Q: The target is the bacterial RNA polymerase-binding protein DksA: MNDKELRKLGKQLEAMKKDIYADVEQTLTEMNTQSGNIPDPNDRASVESDRSFELRLRGREQKLMEKIDEALSRIEDGTYGVCDECGEEIAVKRLEARPVAKYCIDCKTKQEQQEKEQGR

The starting design is a 65-residue minibinder: PSEEEEEEYYKLFIKLLKAKSREEAEEILGKIINYKAHKVIREIFKKYGSPEEAGKALDKFFDLL

In silico complex, binder last:
């Protein structure tokens, strides 16, 4: 991976992090605004379903934030784009779609297979 | 996003849910291109699908990242 590609991916990671912060702030504001005055039971059920999905989304974004921080650290350490399992280079095309990836596709596939067989 | 883009995202998320290998899933994810695509999953699935599918699509999208 050349320096130009590395800088582009680093900027993308910083943008993702900034967007998640904004997303979390907006979600909290919307929840506070909706907490009063939903008199129609049907509207309340819809709002509660939307709130449940938002909390699930927020949890996923927090985990993504952790992965972003790890990826940024790997850029600083010079290990970004190297599979953490086998040490082979991760394809740039994979990193363009998934800038937080730590594993090449083969190692990731093996890990997912093992997780399914363990049932956790 | 335009109505045509919304329908295209819905089709891609459905293909993603049906993907049988990680390689297939990653190819589909690359066509989505937008790490912010998760923000429209709820609304797209309200229009074209169901809340249950929206949750599954959300999980699949993040599991692949």
């Amino acid at each position: 991976m050349n320096d130009k590609e590395l800088r582009k991916l680093g900027k993308q990671l910083e943008a993702m992090k900034k967007d998640i912060y904004a997303d979390v702030e907006q979600t909290l504001t919307e929840m506070n605004t909706q907490s009063g005055n939903i008199p129609d039971p049907n509207d309340r059920a819809s709002v509660e379903s939307d709130r449940s999905f938002e909390l699930r989304l927020r949890g996923r974004e927090q985990k993504l934030m952790e992965k972003i921080d790890e990826a940024l650290s790997r850029i600083e350490d010079g290990t970004y784009g190297v599979c953490d399992e086998c040490g082979e280079e991760i394809a740039v095309k994979r990193l363009e779609a998934r800038p937080v990836a730590k594993y090449c596709i083969d190692c990731k596939t093996k890990q997912e297979q093992q997780e399914k067989e363990q049932g956790r | 996003p335009s109505e045509e883009e919304e329908e295209e995202y819905y089709k891609l998320f459905i293909k993603l849910l049906k993907a049988k290998s990680r390689e297939e899933a990653e190819e589909i994810l690359g066509k989505i291109i937008n790490y912010k695509a998760h923000k429209v999953i709820r609304e797209i699935f309200k229009k074209y699908g169901s809340p249950e599918e929206a949750g599954k699509a959300l999980d699949k999208f993040f599991d692949l990242l």

How does it sit?

A: These structures and outcomes are all computed predictions, untested by experiment. Binder helices 3 and 4 cover the target's hydrophobic F53, L57 and L64, flanked by salt bridges. Helix 2 faces the target's positively charged R94 and R98.

Q: Do the substitutions R22E, I33M and G55M together diminish binding?

A: No, predicted binding is enhanced, and this becomes the working design. In helix 2, R22 sits near like charges on target R94, R98 and K108. E22 forms a salt bridge to R98, though it gives up one to target E112. In helix 4, M55 rests against target F53 and R56, which glycine only grazes. Position 33 makes no lasting contact either way. Charge matching and fuller packing may both contribute.

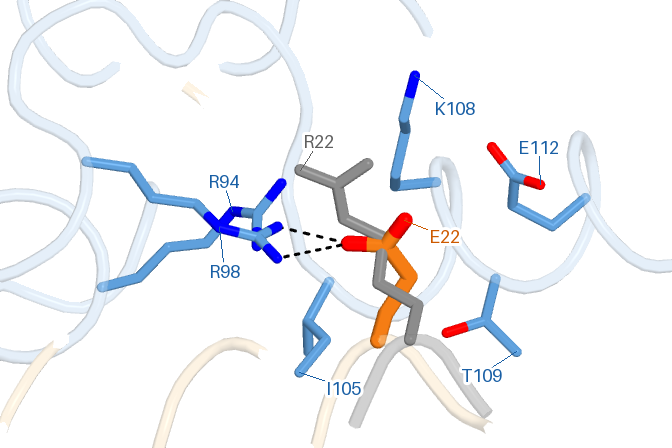
R22E near target R94, R98 and E112, with the old side chain gray, the new one orange and target residues blue. Only one of the repeated predictions is pictured each time, with dashes for its possible hydrogen bonds; a bond that most other predictions lack is treated as absent in the text.

Q: What is the net effect of binder L64E?

A: A large predicted loss. This helix 4 leucine lies against target R98 and makes a backbone hydrogen bond to it. The variant cannot be placed reliably. Glutamate might seem suited to arginine, but the leucine's hydrophobic character may matter more.

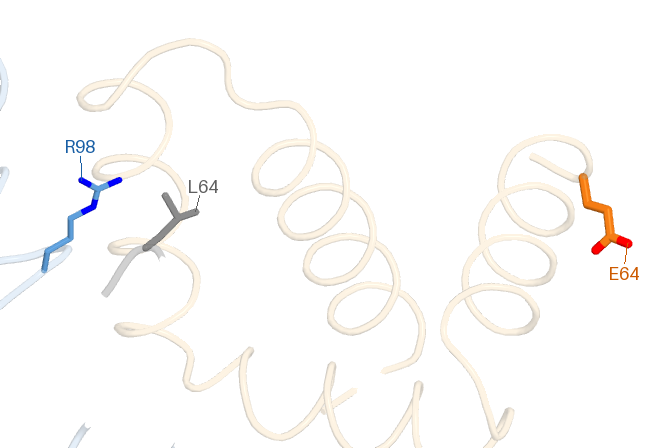
L64E beside target R98, with the variant laid onto the earlier pose.

Q: Do A54E, M55D and L65V make a better or a worse binder?

A: A worse one, as modelled. D55 gains a salt bridge to target R56 but loses methionine's packing. E54 touches target F53, and the terminal V65 still meets target L64. Elsewhere, binder I41 leaves F53, while L58 and D59 lose R56. Added charge seems a poor trade for hydrophobic cover, though no single substitution can be blamed.

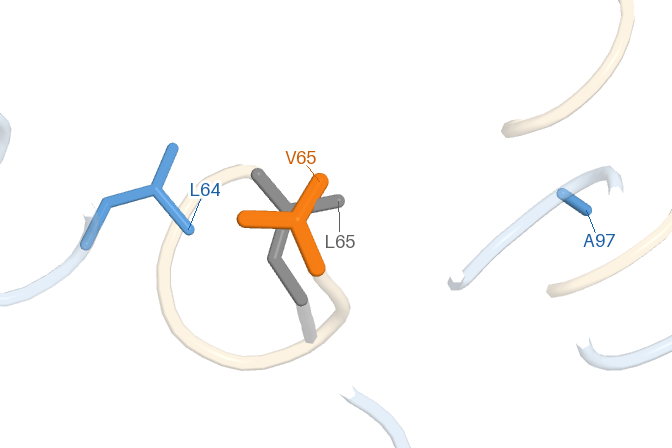
L65V with target L64 and A97.

Q: True or false: E22D would outperform the working design.

A: True, it is predicted to bind better, and it is kept. The shorter aspartate bridges to both target R94 and R98, where glutamate pairs only with R98. That apparently outweighs lost packing against target I105 and T109.

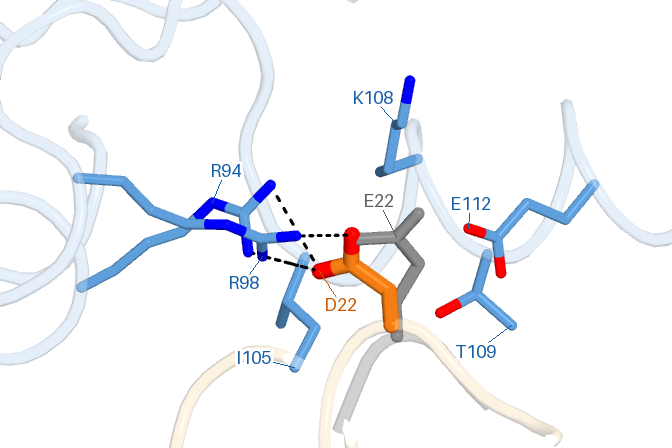
E22D among target R94, R98, I105 and T109.

Q: Would E26D, M55L and F62N strengthen the grip?

A: No, the predicted grip is far weaker, with no dependable placement. Beforehand, E26 bridges to target R94 and R98, M55 covers target F53 and R56, and F62 in helix 4 nestles against target L57, R60, E61 and L64. Making that aromatic position polar could be costly, but the three effects cannot be separated.

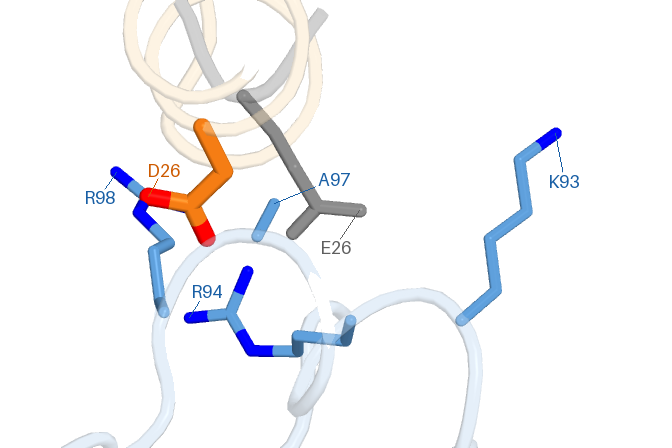
E26D near target R94 and R98, with the variant laid onto the earlier pose.

Q: Is binding diminished by A37S?

A: Yes, greatly, in the prediction. A37 in helix 3 has no stable target contact. Serine touches target D23, while binder K39 loses its bridge to D23, D22 loses target R94, and I41 leaves target F53. One added hydroxyl seems to unsettle much of the interface.

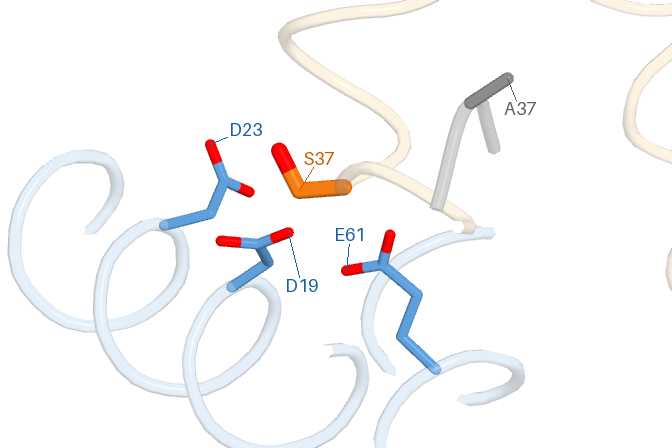
A37S near target D19, D23 and E61, with the old binder laid onto the new pose.

Q: What is the net effect of R42G, F62I and L65M?

A: A net loss in computed binding. R42 in helix 3 lies against target D50 and F53 and bridges to target E54, whereas glycine hardly reaches the surface. I62 trades target L57 and E61 for K67, and M65 moves from target L64 to V100. Binder I41 and L58 both lose F53, and new contacts from binder P51 and M55 apparently cannot compensate.

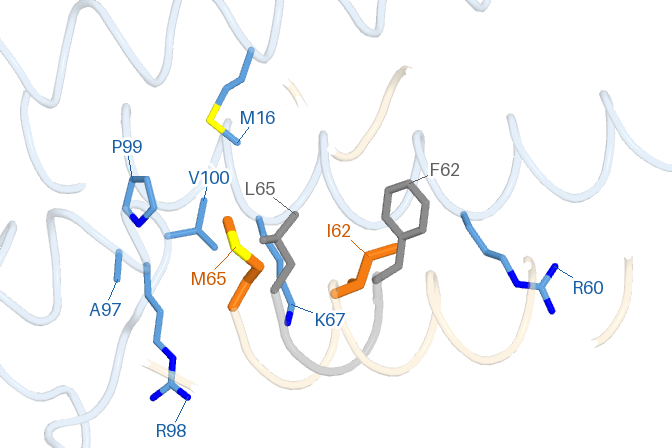
F62I and L65M with target R60, K67 and V100.

Q: Does F62Y make a better or a worse binder?

A: A better one by prediction, so Y62 joins the working design. The ring still meets target L57, R60 and L64, though no longer E61. Tyrosine may suit this partly charged surroundings, but no new contact explains the gain.

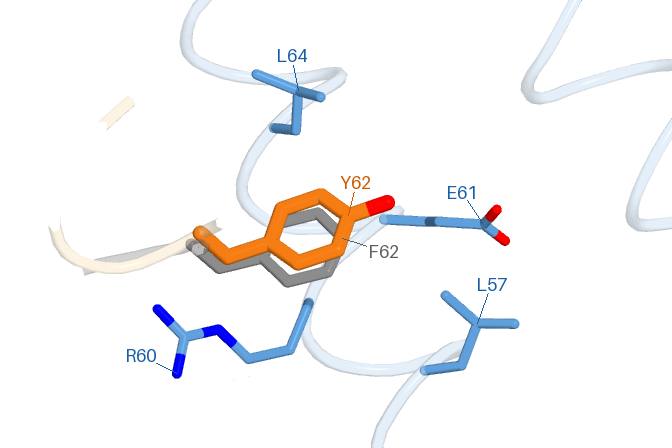
F62Y with target L57, R60, E61 and L64.

Q: True or false: with Y62 in place, L64E would outperform the working design.

A: False, it is expected to fall far short. Leucine's backbone hydrogen bond to target R98 again gives way to an uncertain pose. Since glutamate has the same backbone, the leucine side chain may help position this end of the helix.

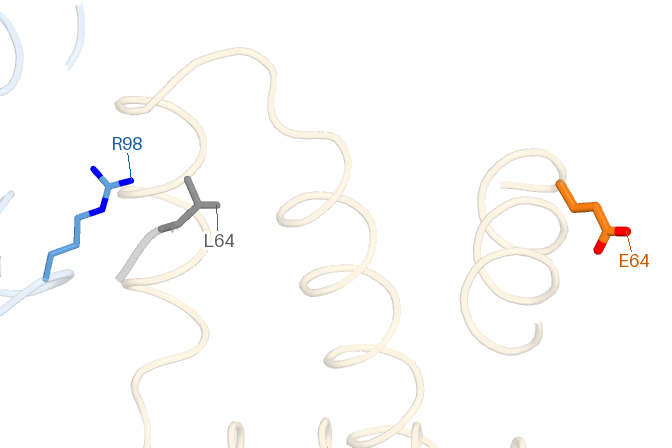
L64E and target R98, with the variant overlaid on the earlier pose.

Q: Would A37S, H38M and L64E together strengthen the grip?

A: No, the modelled grip weakens sharply, and no trustworthy arrangement emerges. Neither A37 nor H38 steadily touches the target in the working design, while binder L64 bonds to target R98. A37S and L64E each hurt alone, so this trial says little about H38M.

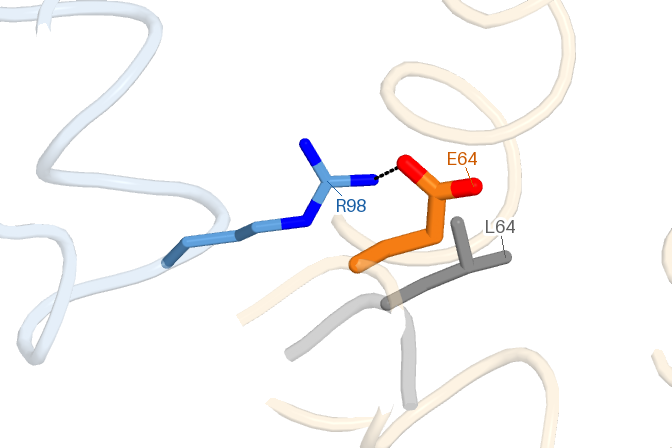
L64E next to target R98.

Q: Is binding diminished by Y35M?

A: Yes, predicted binding drops greatly. Neither residue at this helix 2 position holds a target contact here, and binder E26 and K39 even gain packing against target R98 and D23, respectively. The contacts do not explain the loss; tyrosine may support the binder's own fold.

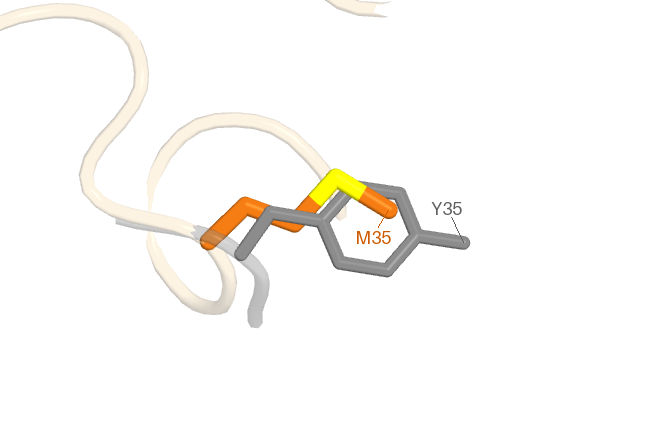
Y35M, with no target residue close enough to draw.

Q: What is the net effect of A37S alone, now alongside Y62?

A: Again a large predicted loss. Unlike alanine, serine hydrogen-bonds to target D23, and the pose shifts. Binder K39, D22 and I41 again lose target D23, R94 and F53, respectively. The new bond seems to cost more than it brings.

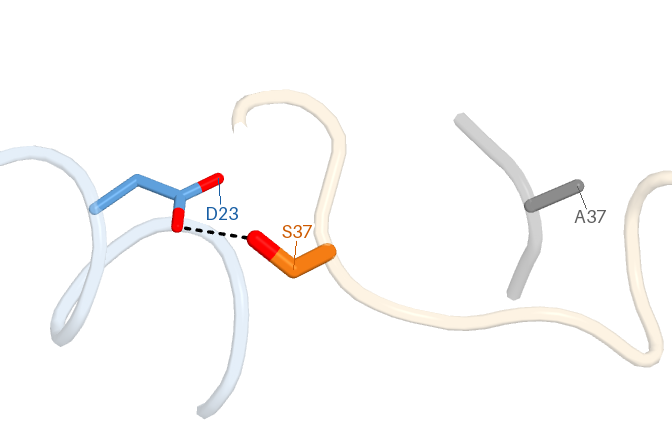
A37S and target D23, with the old binder laid onto the new pose.

Q: Do E6L, H38M and L64E make a better or a worse binder?

A: A far worse one, as computed, with no convincing position on the target. E6 in helix 1 and H38 have no regular target partner, whereas binder L64 has its bond to target R98. L64E could account for the loss by itself.

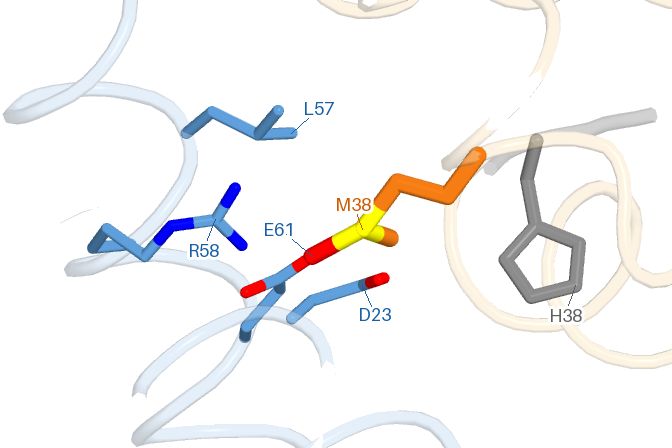
H38M with target D23, L57, R58 and E61.

Q: True or false: H38M alone would outperform the working design.

A: False, it is predicted to do far worse. Where histidine has no persistent contact, methionine reaches target D19 and I20. Helix 3 changes partners: R42 picks up target D23 and T27, while K39, I41 and K46 lose target D23, F53 and D50, respectively. Methionine may draw the helix into a poorer fit.

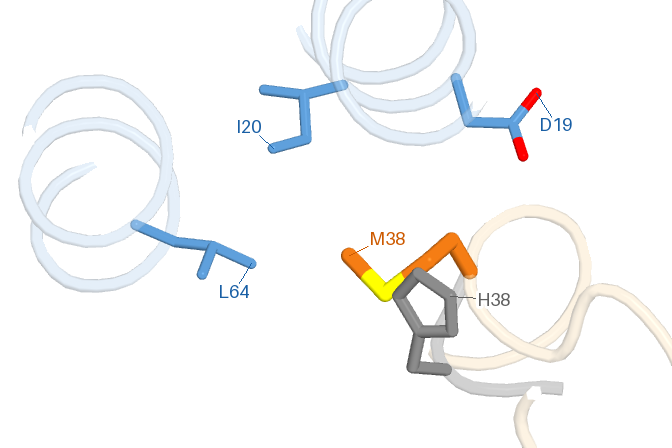
H38M near target D19, I20 and L64, with the old binder laid onto the new pose.

Q: Would A54T strengthen the grip?

A: No, the expected grip is much weaker. A54 in helix 4 sits against target F53, and the variant has no reliable pose. Branched threonine may crowd that spot, and it also favors helices less than alanine does.

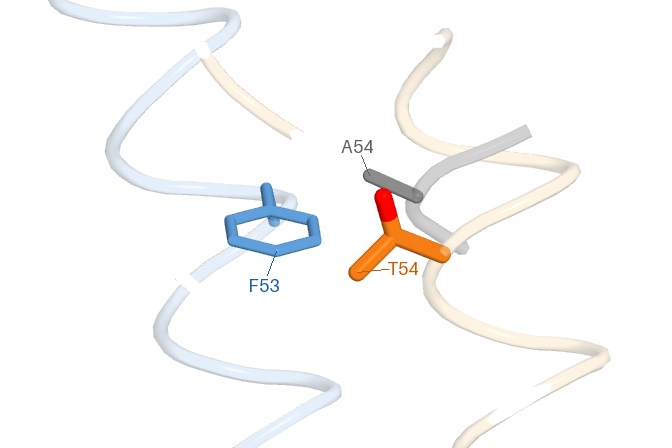
A54T beside target F53.

Q: Is binding diminished by M55A?

A: Yes, predicted binding is diminished. Alanine keeps contact with target R56 but loses F53. This trial isolates position 55 and suggests that methionine's reach toward the ring matters, consistent with the earlier loss involving M55D.

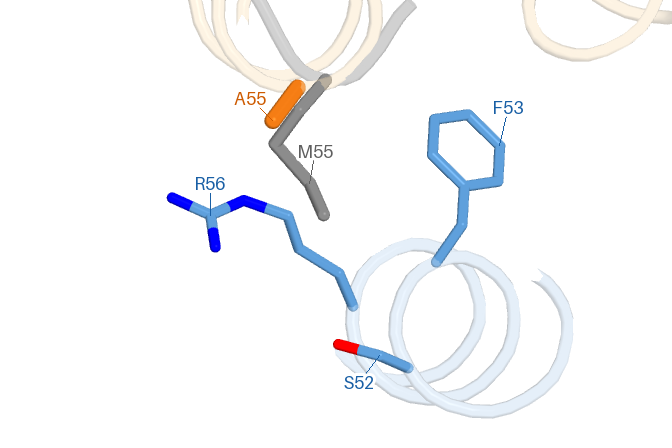
M55A with target S52, F53 and R56.

Q: What is the net effect of K18N, D22E and H38M?

A: A large loss in modelled binding. Position 18 in helix 1 stays off the interface. E22 regains target I105 but drops the bridge to R94, and M38 meets target I20 and L64. Binder E26 and K39 lose their bridges to target R98 and D23, and I41 leaves target F53. Earlier single substitutions suggest that both D22E and H38M contribute.

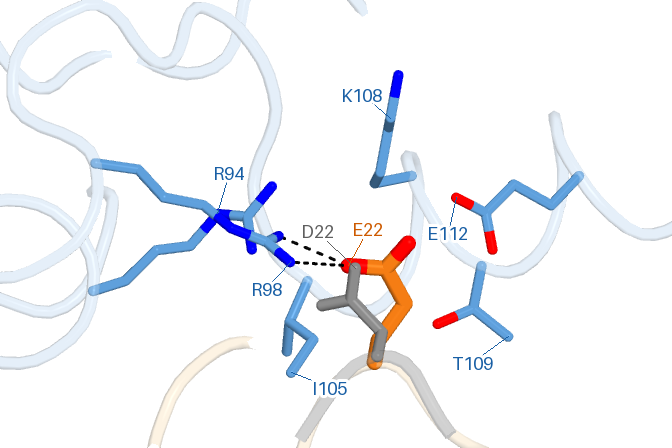
D22E among target R94, R98, I105 and E112.

Q: Which design is best overall?

A: The one carrying R22D, I33M, G55M and F62Y, which has a confident modelled interface and is predicted to bind far better than the start: PSEEEEEEYYKLFIKLLKAKSDEEAEEILGKIMNYKAHKVIREIFKKYGSPEEAMKALDKFYDLL

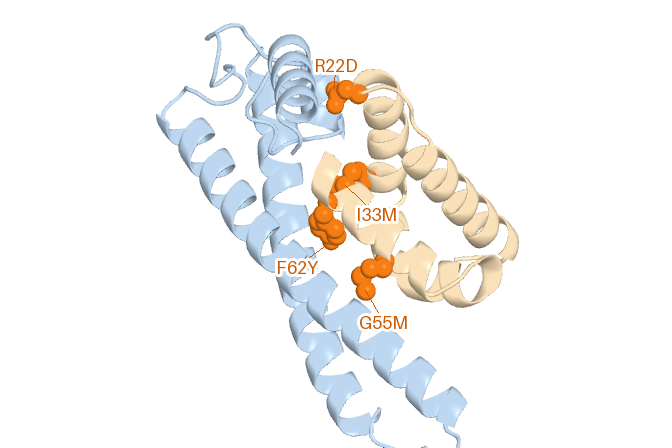
The final complex, with the target pale blue, the binder pale orange and side chains that differ from the start as orange spheres.

Q: What does this target want from a binder?

A: The predictions favor acidic residues facing target R94 and R98, namely aspartate at 22 alongside E26. They favor hydrophobic cover over target F53, supplied by binder I41, a small A54, a long M55 and L58. An aromatic ring at 62, preferably tyrosine, suits target L57, R60 and L64. Around this patch, binder K39 pairs with target D23, R42 and K46 with target D50, and D59 and D63 with target R60. Binder M33 ends up against target M16, though its contribution is never isolated.

The predictions disfavor glutamate at binder 64, threonine at 54 and shortening M55. They also favor keeping binder Y35, A37 and H38, even without steady target contacts: the new contacts made from 37 and 38 come with the loss of established ones.